The hard part of this site is that it asks for two kinds of chemistry at once. Greasy helical side chains form a patch that wants to be covered by nonpolar groups, while the loops around it present exposed backbone and a few charged residues that want polar partners. A binder has to bury the first without stranding the second.

The target is the linear gramicidin dehydrogenase LgrE from Pseudoalteromonas, and the binder is a nanobody. No laboratory binding measurements stand behind what follows: structures and effects alike are computed predictions. Numbering simply counts along each chain, not by an antibody scheme.

Target sequence: MMPVDLYCFHHAGGSSLFFREWAKHLPAHWQLHGIDLPGRGTKAGMQSLRDWDEALSHLSSSTQLQPRSERLCVFFGHSLGGMVAYKLADHLAKHALTTPDLLCLSGCRAPSIPSATQYSKLTDSDLLTTLYHLDMLPKHRLTKDVEAVVAAMFKDDFMLAEQPVSTDITLTMPVELILATQDHLVKPESHQAWSEYCENYFQYHHVDGGHMYLQQRPTLACEVIVAAVARHLARLQQTKYQKANWQKPLC

Starting nanobody: QVQLVETGGGLVQAGGSLRLSCAASGNDYYIIIMGWYRQAPGKQRELVAAISSSGKIKYADSVQGRFTISRDNAKNAVYLQMNSLTPEDTAVYFCNAYATSSGSFSDLKQYWGQGTQVTVSS

A model of the two together, with the target as the first chain:
Amino acid sequence: MMPVDLYCFHHAGGSSLFFREWAKHLPAHWQLHGIDLPGRGTKAGMQSLRDWDEALSHLSSSTQLQPRSERLCVFFGHSLGGMVAYKLADHLAKHALTTPDLLCLSGCRAPSIPSATQYSKLTDSDLLTTLYHLDMLPKHRLTKDVEAVVAAMFKDDFMLAEQPVSTDITLTMPVELILATQDHLVKPESHQAWSEYCENYFQYHHVDGGHMYLQQRPTLACEVIVAAVARHLARLQQTKYQKANWQKPLC
Amino acid sequence: QVQLVETGGGLVQAGGSLRLSCAASGNDYYIIIMGWYRQAPGKQRELVAAISSSGKIKYADSVQGRFTISRDNAKNAVYLQMNSLTPEDTAVYFCNAYATSSGSFSDLKQYWGQGTQVTVSS
């Protein structure tokens, strides 16, 4: 059985703790690595970063992917975390560092597609109203002093998520997308635009639900990831067979 | 479950300083915000200072410039350095935390310490 290291990148306002219970939906031989942006989870106390170059530099050094044999490295990210996953993969490749073998990206706009939202430009009051409407804050209201701190944290995340992305992104590893059928934040044209950035393999999968489908139904994301790894292993075996028989004439 | 334990209260003369400490314990949580509230006799509990995991800080107007909040995330601890104390700062000071067990802000829960008495004599 092939061991897998699955690196998971959280959405705006999230942390690595979001993935804590995902291991029970994954094969026993897999290792789940939830990754925090600065200022979240295990990186609490670090200042949040609003600059992609700084964020990628930090994540590159803190993940320290090692060259490997007989193991797979898979990146998964949702929404902002999807941007982190593919931007980090591109960053690692451009610096001649070890890259993931497979990307699984959920609820993530293609690099050329501008953000559907401008939440980073709202007033604190309008941002908080929006966050409560989206069920991103508790049903009971937080106090005004706490809300001010929360709004500031979300603004940092949305400032990253809503930035334009460089068009020179190049993904050489296989990419598998998860598209929620009622996700109004990832426009249909984004689905087609992804093919421009994926050199070797690209596929997308639909799941029922809205943008945050995985909050209530993590099994939908986990099942797609497990199937994506199985397809990747099959492709590796096919390539190995073709290479071994390349010069062989028909018997 | 998050449990909060305060230390550092006591009696001090006006103009003096105290440093309050609060340590959080427990597993499987992410503490997003830690802070200090106070309650003087006959008054409502009020915010003194709050600090987020990303370093965002809020102070009450009455303590701005005199008090400094800081956080040690390796120890899950928060500190309040209180300088230039006056008798009006006399209160029970409570450590406070907002934490999530899911990694989402949608399930934030508030936790309180038992409080520590600060008394400022004239």

On the target, Val146, Val149, Val150, Met153 and Phe154 supply much of the greasy surface. Arg20, Asp145 and Asp156 supply charge, and the loops around Ser15 and Gly39 to Ala44 offer backbone. In the starting nanobody, Phe105 of CDR3 covers the nonpolar patch, while Lys56 and Lys58 of CDR2 form salt bridges with target Asp156 and Asp145. This nanobody is the first parent.

## Design 1: positions 28 and 30

The substitutions, both in CDR1, are aspartate 28 to asparagine and tyrosine 30 to isoleucine. Together they are predicted to be harmless, with no real gain, and the parent stays. Asp28 hydrogen-bonds to target Arg20 through its backbone and packs on it; Asn28 keeps only the backbone bond. Tyr30 packs on Ser15, Leu17 and Gly41, whereas Ile30 keeps only Leu17. That surviving nonpolar contact may be enough to hold the balance.

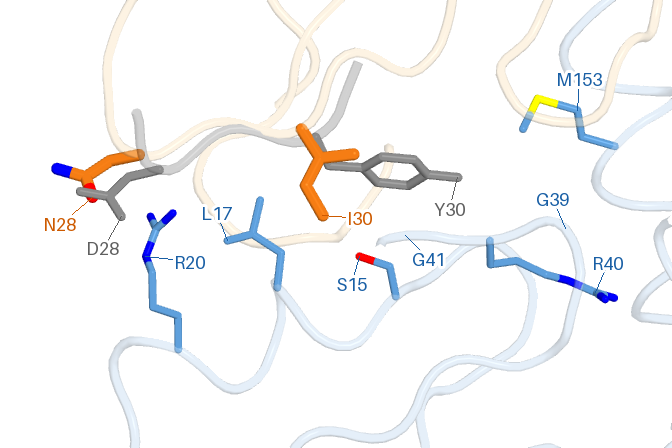
Tyrosine 30 to isoleucine and aspartate 28 to asparagine, old side chains gray and new ones orange, near target Ser15, Leu17 and Arg20 in blue. Only one of the repeated predictions is pictured each time, with dashes for its possible hydrogen bonds; only those that persist from model to model count as bonds in the text.

## Design 2: positions 30 and 108

Here tyrosine 30 becomes lysine and leucine 108, in CDR3, becomes tryptophan. Predicted affinity neither rises nor falls appreciably, so the parent is kept. Lys30 still packs on Leu17 but gives up Ser15 and Gly41, and Asp28 loses both of its contacts with Arg20. In return Trp108 packs on Pro138, Leu142 and Val150, where Leu108 only grazes the target. The large aromatic surface plausibly offsets the losses.

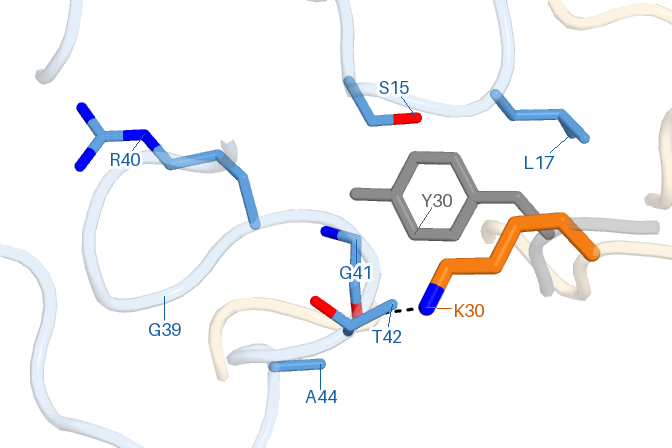
Tyrosine 30 to lysine, near target Ser15, Leu17 and Gly41.

## Design 3: positions 102 and 103

Two CDR3 neighbors change: serine 102 to arginine and glycine 103 to asparagine. The pair is predicted to be harmful, and the parent stands. In the parent, both residues pair backbone to backbone with the target, Ser102 with Phe18 and Gly103 with Ser15. Both pairings vanish; Arg102 makes only slight contact, and Asn103 packs on Leu17. Losing the backbone pairing at 103 is a likely part of the cost, though the two changes cannot be separated.

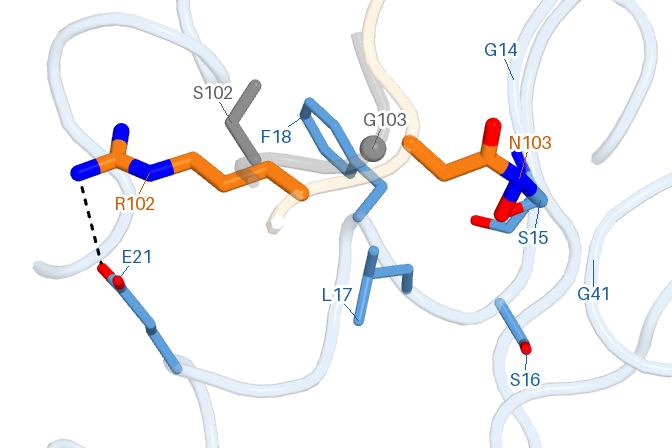
Glycine 103 to asparagine and serine 102 to arginine, near target Ser15, Leu17 and Phe18.

## Design 4: positions 53, 105 and 106

This design combines serine 53 to glutamine in CDR2 with phenylalanine 105 to leucine and serine 106 to threonine in CDR3. The model sees it as tolerated, about level with the parent, which remains. Gln53 keeps its backbone pairing with Gly45 and its side chain now bonds to the backbone of Gly41 rather than Gly39. Leu105 holds Leu137 and Phe154 but drops Gly13, Val150 and Met153. Thr106 trades hydrogen bonds to Met136 and Gln215 for packing on Met136 and Leu137. Leucine is still nonpolar, which may be why the smaller side chain is acceptable.

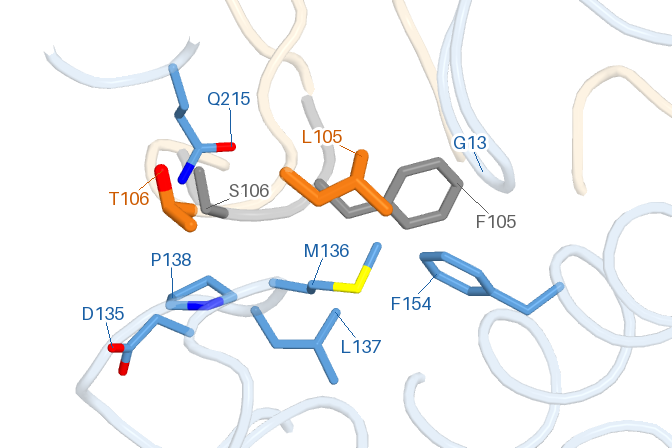
Phenylalanine 105 to leucine and serine 106 to threonine, near target Met136, Leu137, Phe154 and Gln215.

## Design 5: positions 56 and 103

Lysine 56 to serine joins glycine 103 to tyrosine. The result is predicted to bind more weakly, and the parent is retained. Lys56 loses its salt bridge with Asp156; Ser56 instead bonds to the backbone of Met153. Tyr103 packs on Phe18 but forfeits the backbone pairing with Ser15, and Asp28 no longer contacts Arg20. Removing a positive charge that faces Asp156 is one probable reason, with position 103 an equally open suspect.

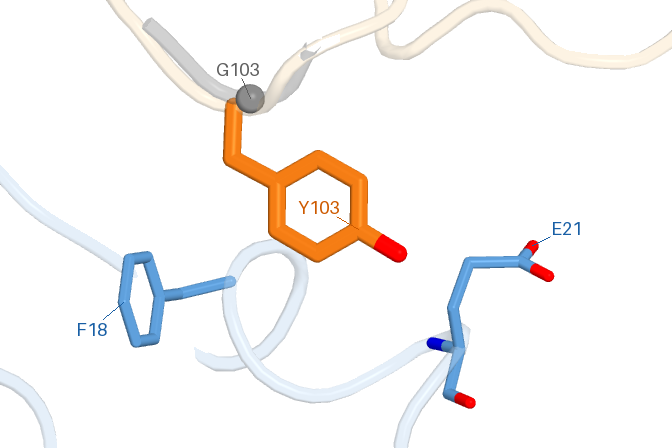
Glycine 103 to tyrosine, with the old binder laid onto the new pose, near target Phe18 and Glu21.

## Design 6: positions 52, 98 and 101

The substitutions are serine 52 to lysine in CDR2, and tyrosine 98 to phenylalanine and serine 101 to aspartate in CDR3. By the model this design is less likely to bind, so nothing carries forward. Lys52 packs on Val149 instead of Met153, Phe98 keeps Val146 but not Leu142, and Asp101 preserves the backbone bond to Arg20. The untouched Lys56 loses its salt bridge with Asp156, which may account for some of the drop.

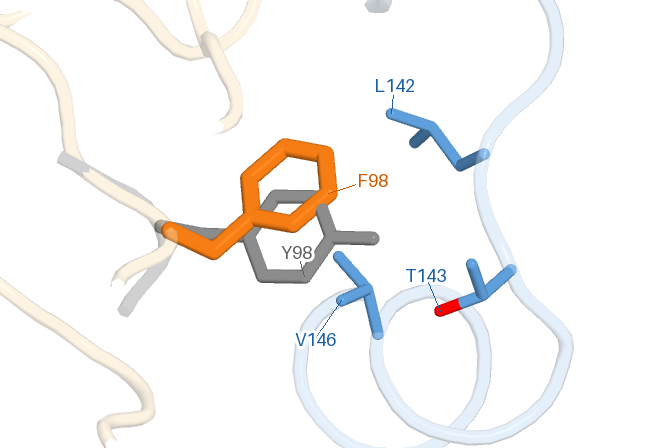
Tyrosine 98 to phenylalanine, near target Leu142, Thr143 and Val146.

## Design 7: positions 53 and 108

Serine 53 becomes valine and leucine 108 becomes methionine. Predicted affinity is essentially unchanged, and the parent continues. Ser53 bonds to the backbone of Gly39, packs on Ala44 and pairs with Gly45; Val53 has only glancing contacts. Met108, however, packs on Pro138 and Leu142. New nonpolar contact at 108 may compensate for polar contact lost at 53.

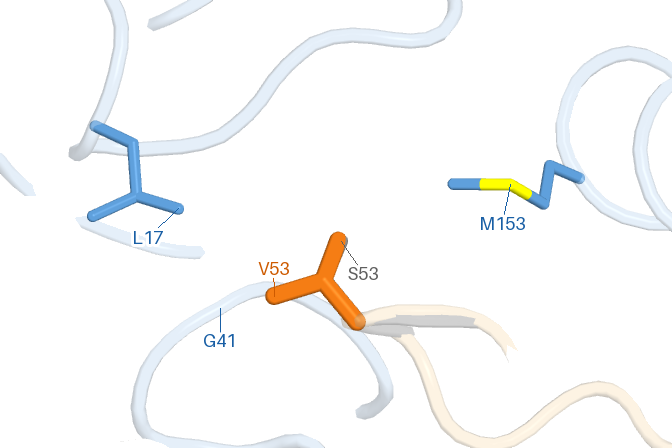
Serine 53 to valine, with the old binder laid onto the new pose, near target Leu17, Gly41 and Met153.

## Design 8: positions 29, 32 and 52

Tyrosine 29 to tryptophan and isoleucine 32 to leucine, both in CDR1, accompany serine 52 to tyrosine. The combination is predicted to be damaging, and the parent holds. Trp29 merely brushes Leu17. Leu32 keeps Met153 and adds Val149, while Tyr52 leaves Met153 for Asp145 and Val149. Other contacts shift too: Leu47 loses Asp145, and Ile33 moves from Val149 to Val146. Gains and losses are mixed, and the contacts do not explain the outcome.

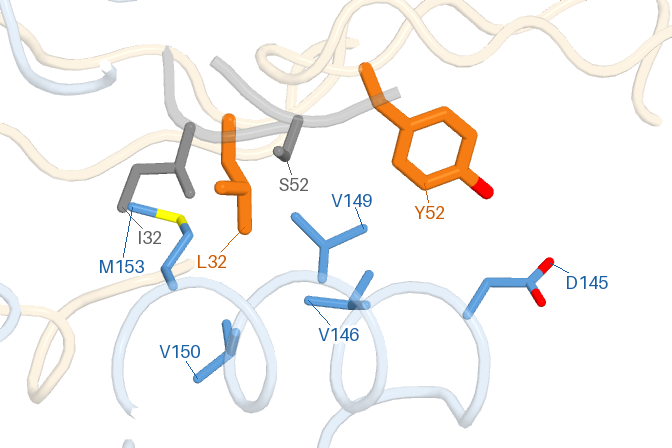
Isoleucine 32 to leucine and serine 52 to tyrosine, near target Asp145, Val149 and Met153.

## Design 9: positions 54, 103 and 105

Serine 54 to asparagine, glycine 103 to tyrosine and phenylalanine 105 to isoleucine are made together. Predicted affinity falls, leaving the parent in place. Asn54 keeps Gly39 and adds Met153. Tyr103 packs on Leu17, Phe18 and Glu21 but again lacks the backbone pairing with Ser15. Ile105 touches only Phe154, a small remnant of what Phe105 covers. The missing pairing at 103 could contribute, but the three effects remain entangled.

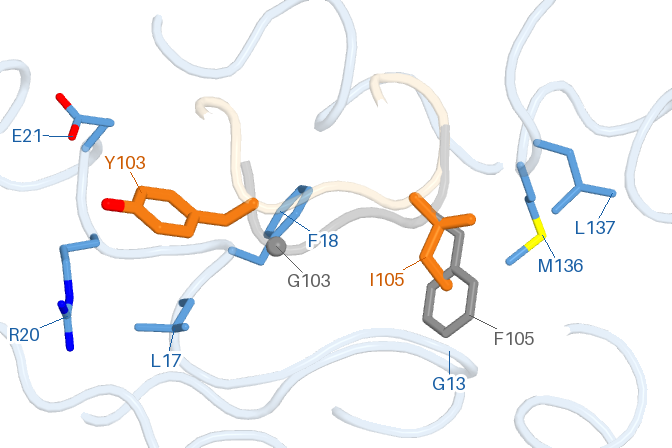
Phenylalanine 105 to isoleucine and glycine 103 to tyrosine, near target Leu17, Phe18, Glu21 and Leu137.

## Design 10: positions 52, 56 and 106

Serine 52 to alanine, lysine 56 to serine and serine 106 to glycine make up this set. It is predicted to be harmful, and the parent survives. Ala52 still packs on Met153. Ser56 scarcely reaches Ala152 and has no salt bridge with Asp156, while Gly106 loses the backbone pairing with Met136 and the hydrogen bond to Gln215. The loss of polar and charged partners is a reasonable explanation for the set as a whole.

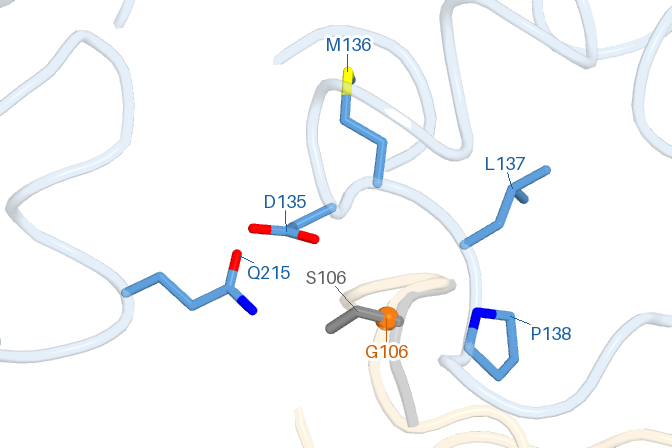
Serine 106 to glycine, near target Met136, Leu137 and Gln215.

## Design 11: positions 28 and 105

Aspartate 28 becomes glycine and phenylalanine 105 becomes methionine. This design is predicted to bind more tightly and becomes the new parent, carrying both changes. Gly28 retains the backbone bond to Arg20 without the side-chain packing. Met105 packs on Met153 and Phe154, fewer residues than Phe105 reaches. The contact list shrinks, so it does not explain the gain; perhaps methionine's flexible, nonpolar chain fits this patch more easily than a rigid ring.

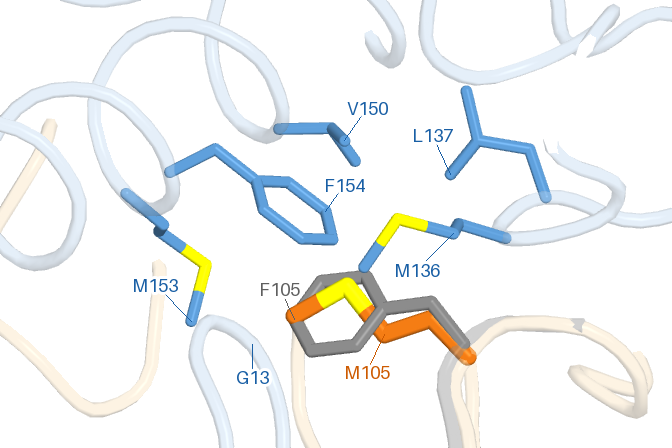
Phenylalanine 105 to methionine, near target Gly13, Val150, Met153 and Phe154.

## Design 12: positions 28, 29 and 102

On that parent, glycine 28 becomes methionine, tyrosine 29 becomes threonine and serine 102 becomes methionine. The trio is predicted to be advantageous, and all three are carried forward. Met28 gives up the backbone bond to Arg20 and finds no steady contact. Thr29 and Met102, like the residues they replace, lie only at the fringe of Leu17 and its neighbors. Met105 gains Val150, but the contacts leave most of the improvement unexplained.

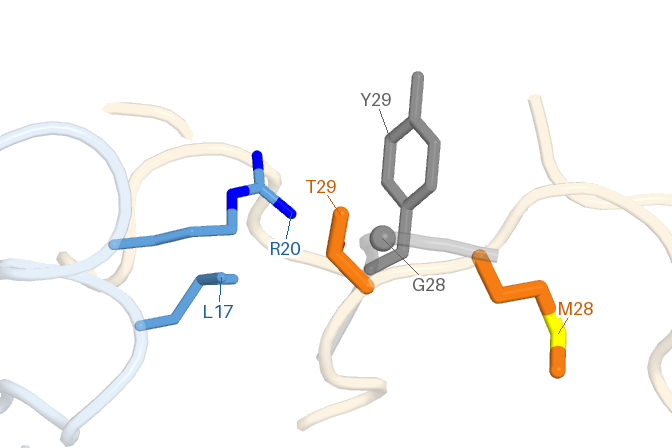
Glycine 28 to methionine and tyrosine 29 to threonine, with the old binder laid onto the new pose, near target Leu17 and Arg20.

## Design 13: positions 29 and 102

Threonine 29 returns to tyrosine and methionine 102 to serine, with Met28 left in place. Modelled binding weakens, so the parent keeps Thr29 and Met102. Contacts at both positions stay marginal, and Asn73 even gains a side-chain bond to the backbone of Ala44. The contacts therefore give no reason, but the reversal suggests that Thr29 and Met102, as a pair, help the parent.

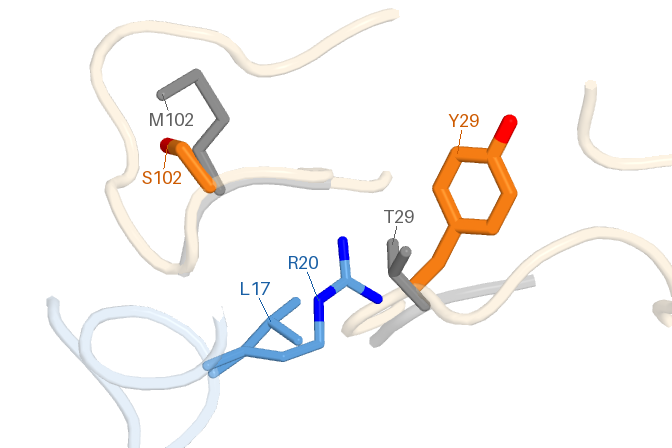
Methionine 102 to serine and threonine 29 to tyrosine, near target Leu17 and Arg20.

## Design 14: positions 28 and 30

Methionine 28 goes back to glycine while tyrosine 30 becomes aspartate. Together they are predicted to be helpful, and both enter the new parent. Gly28 recovers the backbone bond to Arg20. Tyr30 packs on Ser15 and Gly41 in the previous parent; Asp30 hydrogen-bonds to Ser15 and packs on Leu17. A small, polar side chain plausibly suits the Ser15 loop, though the share owed to each substitution is unknown.

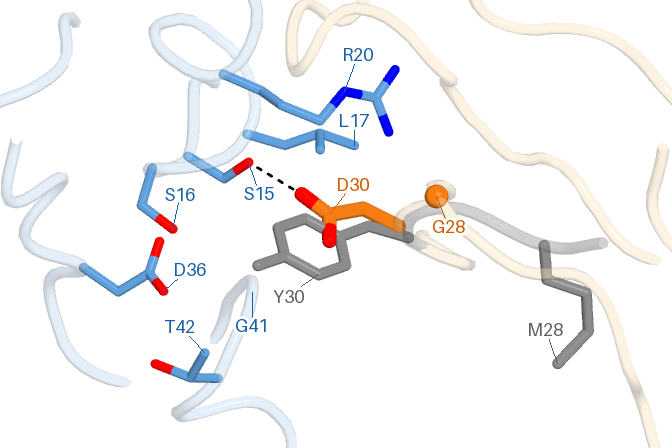
Tyrosine 30 to aspartate and methionine 28 to glycine, near target Ser15, Leu17 and Arg20.

## Design 15: positions 52 and 105

Serine 52 becomes methionine and methionine 105 becomes serine. Predicted affinity falls sharply, and the parent is unchanged. Met52 keeps Met153 and adds Val149. Ser105 gains hydrogen bonds to the backbone of Gly13 and Met136 but loses Met153, and Ile32 loses Met153 as well. Putting a short polar side chain against a greasy patch is a likely contributor, although Met52 may share the blame.

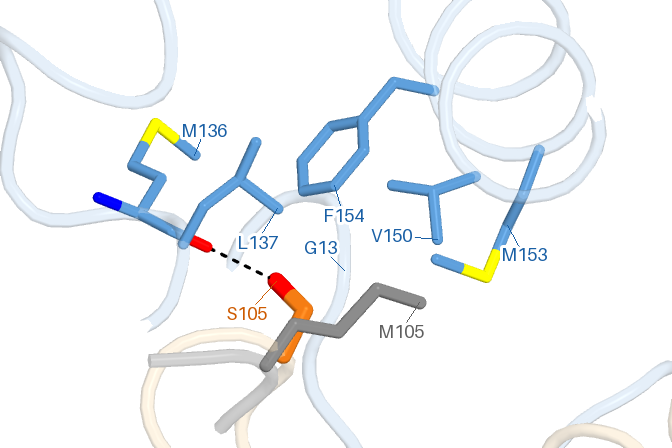
Methionine 105 to serine, near target Gly13, Met136, Met153 and Phe154.

## The design that leads

The best design overall is design 14, predicted to bind far more tightly than the starting nanobody. It differs by Gly28, Thr29, Asp30, Met102 and Met105, and its interface is modelled with confidence.

Final nanobody: QVQLVETGGGLVQAGGSLRLSCAASGNGTDIIIMGWYRQAPGKQRELVAAISSSGKIKYADSVQGRFTISRDNAKNAVYLQMNSLTPEDTAVYFCNAYATSMGSMSDLKQYWGQGTQVTVSS

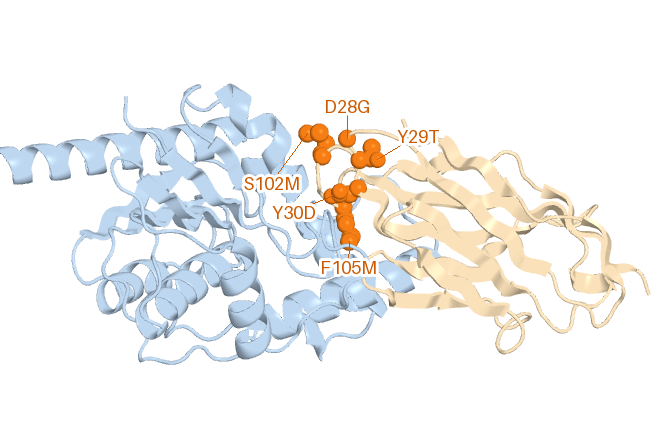
The whole final complex, target in pale blue and binder in pale orange, with the side chains that differ from the start as orange spheres.

## What this target wants from a binder

The predictions favor a nonpolar side chain at 105, set against Met153 and Phe154. Methionine appears in every improved design, leucine is tolerated in company, and the sets containing isoleucine or serine fare worse, serine's by a wide margin. Around this center, Ile32, Ile33 and Tyr98 add nonpolar cover over Val146, Val149 and Met153.

At the rim, polar groups matter. Lys56 facing Asp156 looks worth keeping, since both designs that replace it with serine weaken, though always alongside other changes. Gly103 also looks worth keeping: asparagine once and tyrosine twice replace it, each time in a weaker design without the backbone pairing to Ser15. Ser52 is best left alone for now, as lysine, tyrosine, alanine and methionine all appear only in weaker combinations.

CDR1 has more freedom. Glycine at 28 keeps the backbone bond to Arg20, and aspartate at 30 suits Ser15, while isoleucine and lysine there are merely tolerated. Thr29 and Met102 are favored as a pair for reasons the contacts do not show. Positions 53 and 108 accept varied side chains without clear gain. Since every design changes at least two residues, single substitutions would be the way to assign credit.